# A helical minibinder for a Planctomycetota acetyltransferase

Target sequence: MSFSRLLWKFAEIKRLSFARIRSKWFAVCGAAVGAKCLFGCKSRIDRPWTTKFGTRCVLEPDVWFDVVSDDAEIVVGDHVFIGRGTHLLISDGVSIGDHCLIGDGVVISDHKHNTFSGELIDGQGCSSDRITIGDGVLLCVGSVILQGVHIGEGAIVGPGAVVSQDVKPGSIVGSPPARMLGMREGNV

Starting binder sequence: MKKSERKIFIKVAKKIQRIRKDFQKLEDDGSVSLFSLDRYYQKLKRVFQKLYYEFLKLQLLDN

Predicted structure:
Amino acid sequence: MSFSRLLWKFAEIKRLSFARIRSKWFAVCGAAVGAKCLFGCKSRIDRPWTTKFGTRCVLEPDVWFDVVSDDAEIVVGDHVFIGRGTHLLISDGVSIGDHCLIGDGVVISDHKHNTFSGELIDGQGCSSDRITIGDGVLLCVGSVILQGVHIGEGAIVGPGAVVSQDVKPGSIVGSPPARMLGMREGNV
Amino acid sequence: MKKSERKIFIKVAKKIQRIRKDFQKLEDDGSVSLFSLDRYYQKLKRVFQKLYYEFLKLQLLDN
């Protein structure tokens, strides 16, 4: 084994060891963290007592649980992967089922500052800003999940998709293709 | 969504399921270490990143 490969192997041991320590640190800060979780560097969980993780979850670097309420509830199941730079902006709550694969740069936001105060009376899955993501969901890179959305188990959200409506179990939703909005140089 | 785009997503979902099944066998055998968990997610991530590349190619061909 070359010296360069040995150094790389040592760096990987170090990275994974710190990712493990980081998961335990957030548990000390009040989060519920299941066994064998790995939290990447610069990952941030605000108000960690609001958050629960199952076992064997992985947060890549720069994941931010941007929790703005002491009473928020974030529940993450077992075997969930959250990719680099993904941002959860949470005031009410979000649940993420088991075996979800959340890509890089995903945004999950239940936050809505300027809307009404009330929830819908009958509570048909859209009575609150809370977001639910079922088991085995794939959220592709750059997708955006908006308030009150319920994503059924096994669904696939394509790259860059902005999800403002519920997604049926097992379905595949995507973003619209690029379209021209105008020209930079103006009308000459 | 176009049928070609859906086909790619389904193919990727099948690959992800295969990787999950292989990892589940390691868990059942008690063979999961810190490195094997990381390696498992790196494999999943590579498949997911390939999906992004294939989807981008289809979008560019449309424009």

The target is 2,3,4,5-tetrahydropyridine-2,6-dicarboxylate N-acetyltransferase from Planctomycetota, and the sequence may represent one domain of it. The binder has 63 residues, with two helices joined by a loop.

The site consists mostly of target loops. These present charged and polar residues such as Arg56, Glu60, His79 and His99, along with a largely nonpolar surface that includes Phe81, Leu101, Leu138, Pro159 and Ile172. A helical stretch of the target adds Glu12, Ile13, Arg15 and Leu16. Every structure and effect on binding described here comes from computation, not experiment. Each variant is made from the best design so far and compared with it.

## The central face and the region near the binder's loop

The first variant carries Leu44Gln in helix 2, where the leucine rests against target Leu101. With this change, the binder is predicted to grip the target about the same, and the starting design is kept. Glutamine still touches Leu101, binder Tyr41 now reaches it too, and binder Lys45 gains a salt bridge to target Asp104. These additions may offset the loss of hydrophobic character.

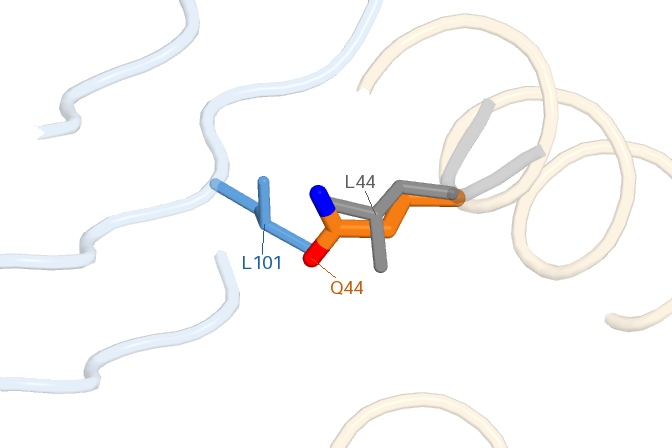
Leu44Gln beside target Leu101, with the old side chain in gray, the new one in orange and target residues in blue. Throughout, dashed lines are the polar contacts of just the one model drawn; only those that persist from model to model count as bonds in the text.

Arg20Glu replaces a helix 1 arginine that lies against target His99 and hydrogen-bonds to its backbone. Swapping in glutamate is expected to leave a far weaker binder, and the change is dropped. The variant has no reliably modelled position on the target. Glutamate is shorter, oppositely charged and unable to donate the hydrogen bond, any of which could matter.

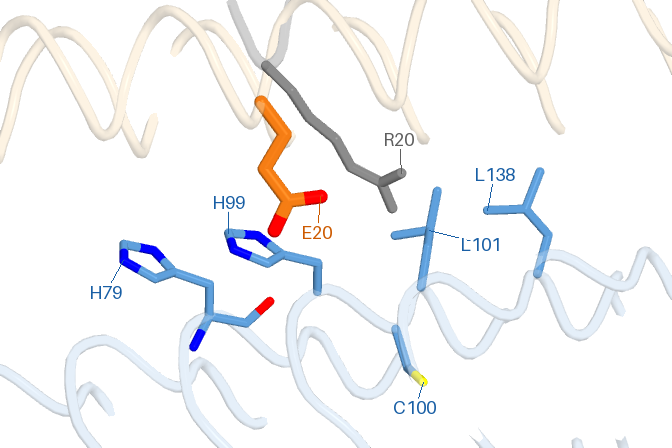
Arg20Glu, laid onto the earlier design's pose, with target His79, His99, Leu101 and Leu138.

The next variant combines Ile16Val and Asp38Glu. Binder Ile16 contacts target Leu138, while binder Asp38 forms a salt bridge with target Arg15, touches target Leu16 and sits near the like charge of Glu12. The complex is predicted to form less readily, and neither change is kept. Valine contacts Leu101 instead of Leu138, and glutamate loses the salt bridge while staying near Glu12. Binder Phe48 also loses target Gly103 and Leu139. Either substitution, though conservative, could be responsible.

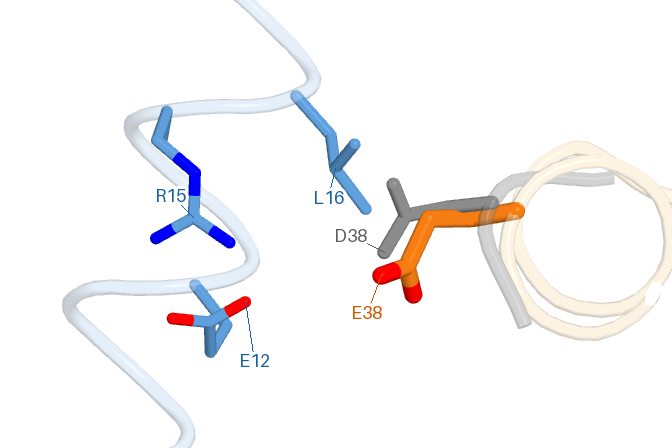
Asp38Glu with target Glu12, Arg15 and Leu16.

Ile10Leu and Glu27Ala both fall in helix 1. Ile10 only grazes target Ile172, whereas Glu27 lies against target Arg56 and His79, with a salt bridge to the former and a hydrogen bond to the latter. The pair renders the binder far less potent in the prediction and is discarded. No dependable binding arrangement emerges. Removal of the Glu27 carboxylate is the likelier cause, but neither change is tested alone.

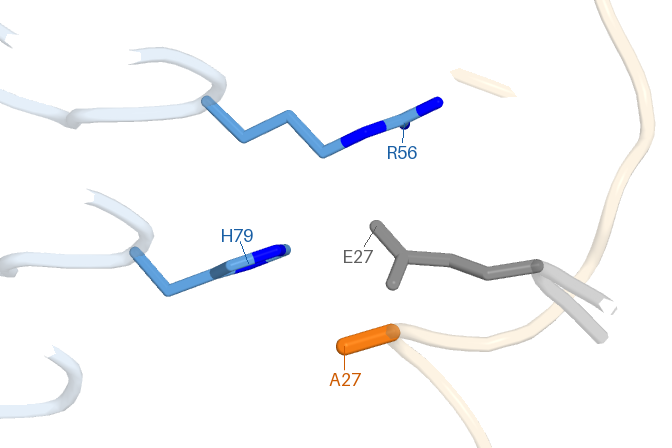
Glu27Ala, laid onto the earlier design's pose, with target Arg56 and His79.

Arg20Leu puts a nonpolar side chain in place of the binder arginine that hydrogen-bonds to the backbone of target His99. From what the model says, this likely diminishes binding greatly, so arginine stays. The binder's placement is again uncertain. Because neutral leucine fares poorly, as glutamate does, the problem is probably the loss of arginine's reach, charge or hydrogen bond, rather than simply the arrival of a negative charge.

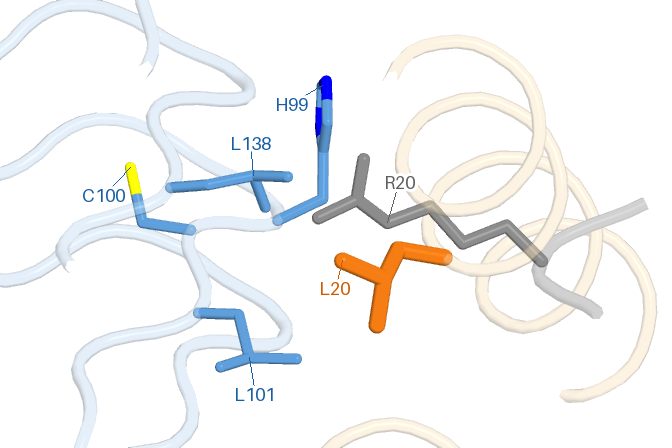
Arg20Leu with target His99, Cys100, Leu101 and Leu138.

Lys45Thr alters a helix 2 lysine that lies against target Phe81 and Glu60 and forms a salt bridge with the glutamate. With threonine, the binder is predicted to grip the target far worse, and the change is rejected. The model cannot place this variant with confidence. A short, uncharged side chain presumably replaces neither the salt bridge nor the contact between lysine's hydrocarbon stem and the aromatic ring.

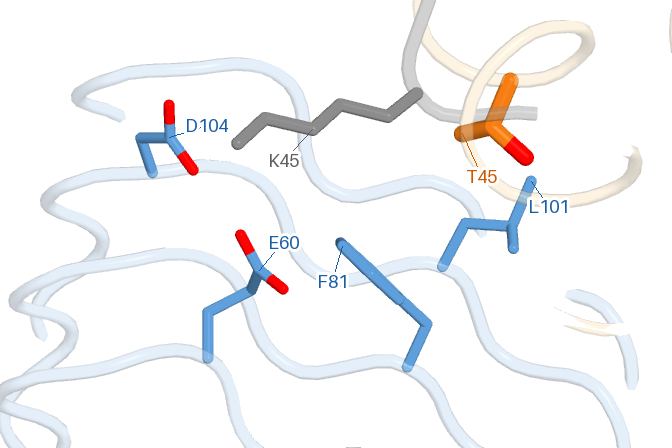
Lys45Thr with target Glu60, Phe81, Leu101 and Asp104.

Another variant joins Arg20Glu, at the contact with target His99, to Leu37Met, which replaces a helix 2 leucine touching target Leu38 and Arg56. Swapping in both is expected to leave a much weaker binder, and neither is retained. There is no trustworthy model of the complex. Arg20Glu alone has a similar effect, so little can be learned about methionine except that it does not compensate.

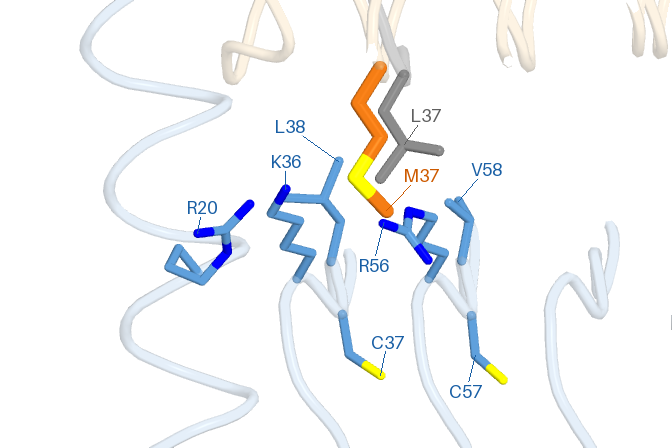
Leu37Met with nearby target residues, including Lys36, Leu38, Arg56 and Val58.

## The N-terminal part of helix 1

Arg6Gln is paired with Ile16Val. Binder Arg6 brushes target Ile172, and binder Ile16 rests on target Leu138. If the binder undergoes both changes, its complex is predicted to form less readily, and the starting design stands. Glutamine keeps the marginal contact with Ile172, while valine leaves Leu138 and only skims Leu101. Both variants containing Val16 lose ground, which suggests that isoleucine's extra carbon matters, although this change is never isolated.

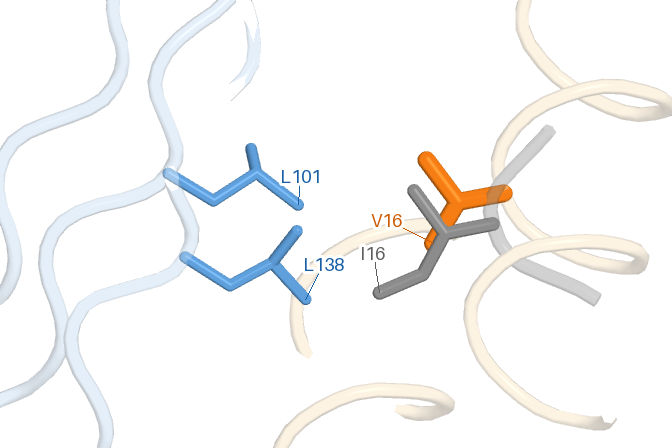
Ile16Val with target Leu101 and Leu138.

Arg6Trp places a large aromatic ring where arginine makes only glancing contact with target Ile172. It renders the binder more potent in the prediction, and this variant becomes the best design so far. Tryptophan settles against Ile172, although binder Met1 loses that residue and binder Phe9 loses target Ile156 and Gly158. The broad ring probably covers the nonpolar isoleucine better than a flexible, charged side chain does.

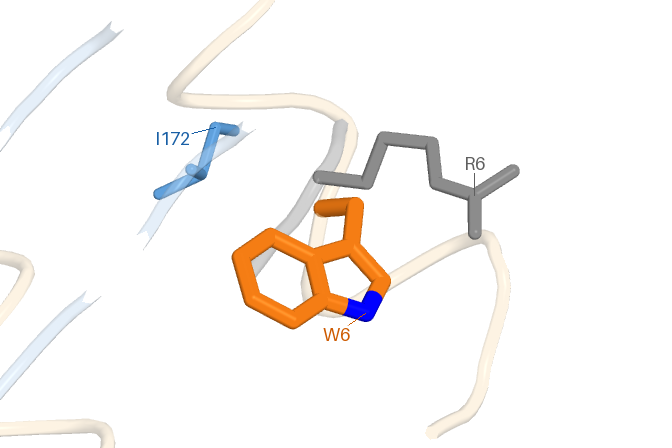
Arg6Trp beside target Ile172, with the old binder laid onto the new pose.

## Along helix 2

Phe48Met changes a residue that, in the starting design, contacts target Leu101, Gly103, Leu138, Leu139 and Cys140. From what the model says, it likely enhances binding, and it is carried forward with Trp6. Methionine retains only Leu101, while binder Tyr41 gains target Val80. The contacts do not readily explain the improvement, though a flexible side chain may let the helix seat more comfortably.

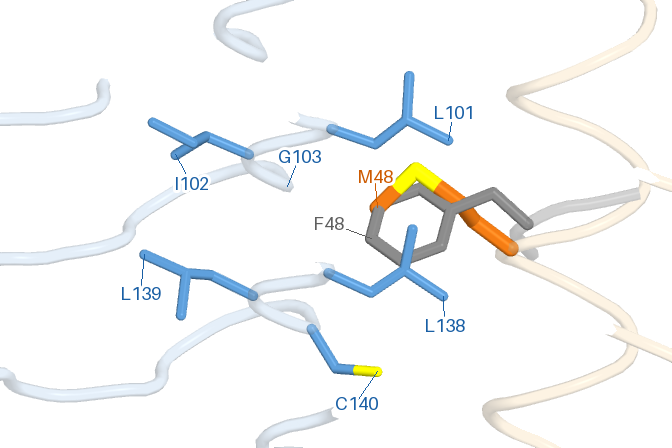
Phe48Met with target Leu101, Gly103, Leu138, Leu139 and Cys140.

Leu34Asp and Phe55Tyr lie far apart on helix 2. In the best design so far, Leu34 touches the target's Leu16 and Arg20, and Phe55 touches target Ile156, Gly158, Pro159 and Ile172. With both changes, the binder is predicted to grip the target better, and both are adopted.

Aspartate forms a salt bridge with the target's Arg20 and contacts its Leu38. Tyrosine stays on Pro159 and hydrogen-bonds to the backbone of target Ser175. Binder Phe9 picks up target Ile156, Gly158 and Pro159, while binder Phe23 loses His79 and Tyr41 loses Val80. Either new polar interaction could account for the gain.

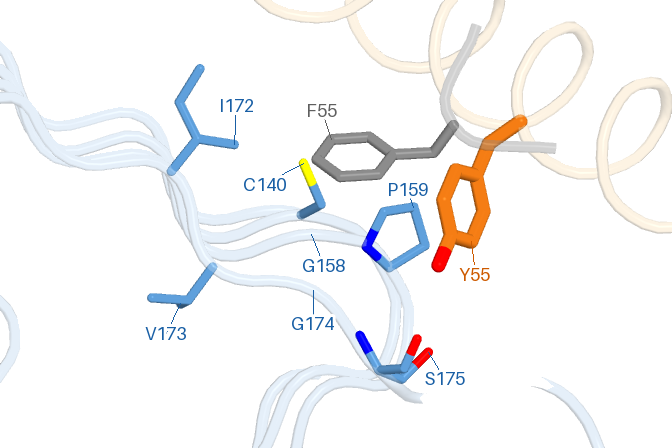
Phe55Tyr with target Gly158, Pro159, Ile172 and Ser175.

Tyr41Phe removes the hydroxyl from a residue that hydrogen-bonds to the backbone of target Arg56 and His79 and lies against Val58, Phe81 and Leu101. Swapping it in is expected to leave an equally good binder, so the best design so far is unchanged. The ring keeps its nonpolar partners and adds contact with His79 and Val80, and binder Gln42 gains a hydrogen bond to target Glu60. These gains plausibly balance the lost hydrogen bonds.

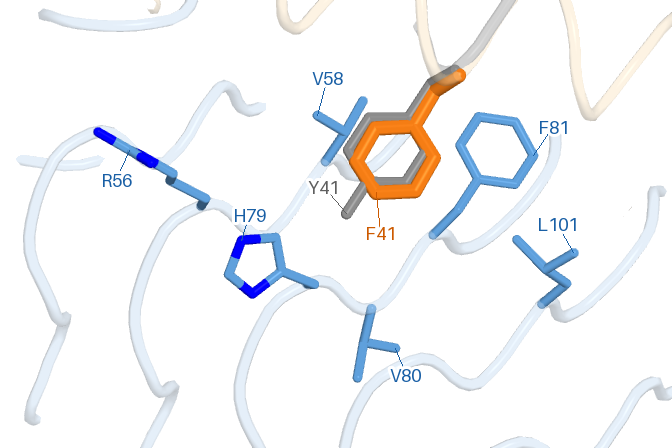
Tyr41Phe with target Arg56, Val58, His79, Val80, Phe81 and Leu101.

Phe35Lys introduces a charge where the binder's ring rests on the target's Ile13 and Leu16. The complex is predicted to form about as readily, and phenylalanine stays. Lysine makes only slight contact with Leu16, so this patch on the target's helix appears to contribute little.

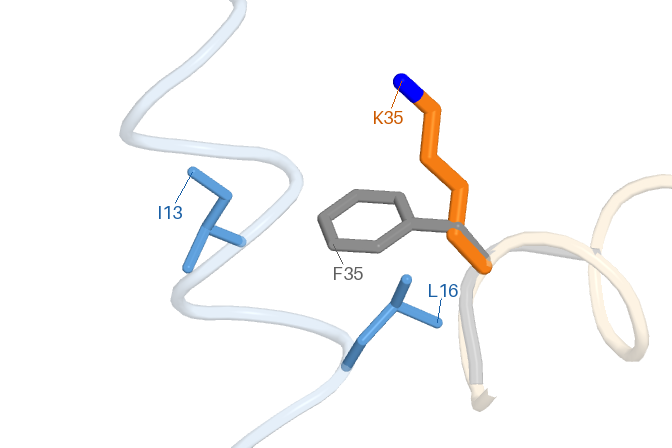
Phe35Lys with target Ile13 and Leu16.

Tyr52Glu replaces a ring that touches target Pro159. In the prediction it renders the binder neither more nor less potent, and it is not adopted here. Glutamate contacts target Cys140, Val141 and Pro159 and hydrogen-bonds to the Val141 backbone. Binder Leu56 reaches Pro159, and binder Gln59 hydrogen-bonds to the Ser175 backbone. However, binder Phe9 loses Gly158 and Pro159 and Ile10 loses Ile172, so gains on one helix may cancel losses on the other.

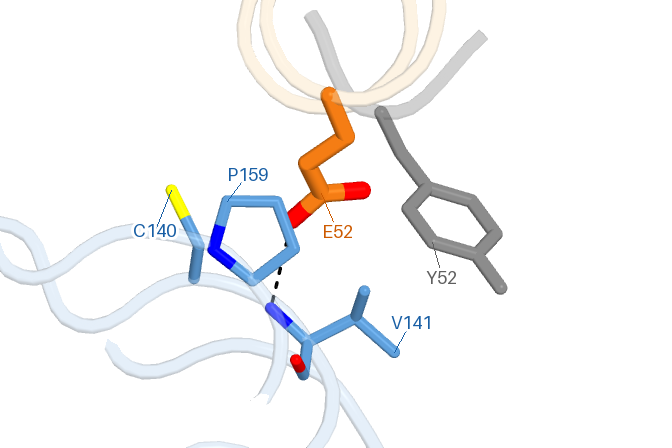
Tyr52Glu with target Cys140, Val141 and Pro159.

## Helix 2 and neighbouring contacts

Leu37Tyr is combined with Asp62Asn. Binder Leu37 sits against target Leu38, Arg56 and Val58, while Asp62 has no persistent contact with the target. From what the model says, the pair likely diminishes binding, and it is set aside.

Tyrosine leaves Leu38 and hydrogen-bonds to target His79 and the Arg56 backbone, while Asn62 remains out of contact. Binder Val32 trades its packing on Arg56 for a backbone hydrogen bond, and Asp34 gains a salt bridge to that arginine. Binder Glu27, however, loses its packing on Arg56 and its hydrogen bond to His79. The bulky tyrosine may displace Glu27, though an effect of Asp62Asn cannot be excluded.

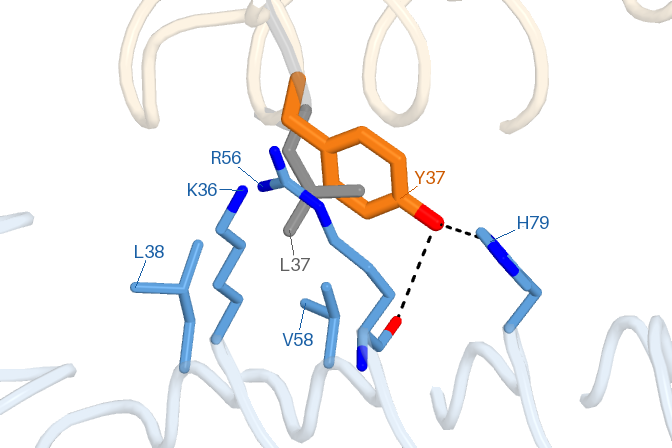
Leu37Tyr with target Leu38, Arg56, Val58 and His79.

A further variant carries Val12Ala, Tyr41Phe, Leu51Met and Tyr52Glu. Binder Val12 grazes target Leu138, Tyr41 hydrogen-bonds to the backbone of target Arg56 and His79, Leu51 touches target Cys140, and Tyr52 touches target Pro159. With these changes, the binder is predicted to grip the target better, and all four are kept.

Ala12 makes no steady contact, and Met51 only brushes Leu138 and Cys140. Phe41 and Glu52 repeat the contacts they make when introduced singly. Binder Trp6, Ile16 and Phe23 gain contact with target Ile172, Leu138 and His79 respectively, and binder Lys45 is no longer near the like charge of target Arg84. Because Tyr41Phe and Tyr52Glu are each neutral alone, the benefit may come from the other two changes or from the combination.

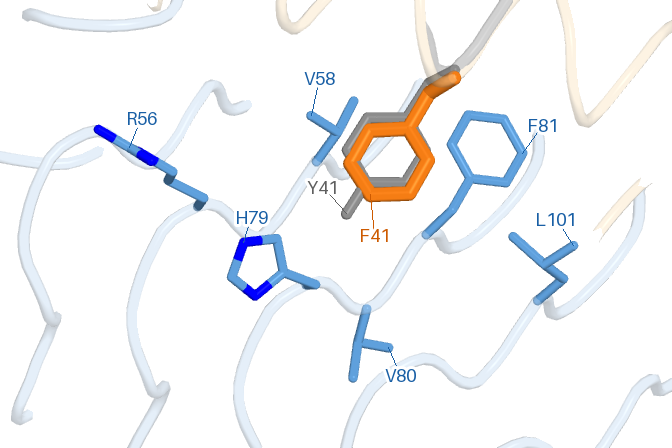
Tyr41Phe with target Val58, His79, Val80, Phe81 and Leu101.

## What the target wants from a binder

The last variant is the best overall, with far better predicted binding than the starting design and a confidently modelled interface. It carries Arg6Trp, Val12Ala, Leu34Asp, Tyr41Phe, Phe48Met, Leu51Met, Tyr52Glu and Phe55Tyr.

Final binder sequence: MKKSEWKIFIKAAKKIQRIRKDFQKLEDDGSVSDFSLDRYFQKLKRVMQKMEYEYLKLQLLDN

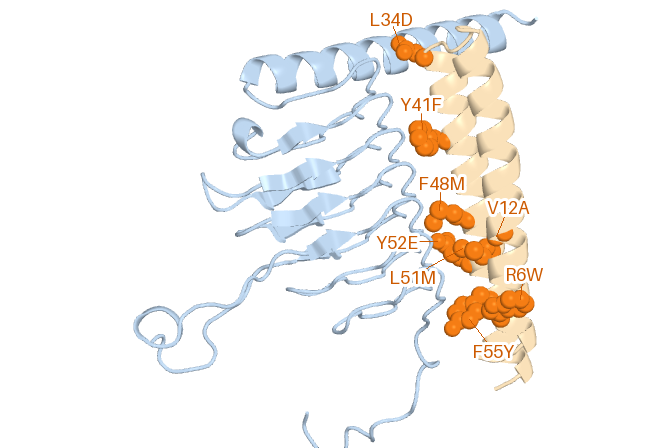
The whole final complex, with the target in pale blue, the binder in pale orange and the side chains that differ from the start as orange spheres.

The predictions favor long, positively charged side chains at two binder positions: Arg20 at the backbone of target His99, and Lys45 against target Glu60 and Phe81. With less certainty, they also favor keeping binder Glu27 paired with target Arg56 and His79, and binder Asp38 with target Arg15.

On the nonpolar surface, they favor tryptophan at binder position 6 against target Ile172, methionine over phenylalanine at 48 against target Leu101, and probably isoleucine at 16 against target Leu138. Either phenylalanine or tyrosine serves at 41. Binder Asp34, facing the target's Arg20, and binder Tyr55, reaching the target's Ser175 backbone, are favored as a pair. Position 35 tolerates lysine, 44 glutamine and 52 glutamate.

The predictions argue most clearly against replacing binder Arg20 or Lys45 with shorter side chains that lack their positive charge. Evidence from combined changes also weighs against alanine at 27, valine at 16, glutamate at 38 and tyrosine at 37, where new hydrogen bonds appear to come at the expense of existing contacts.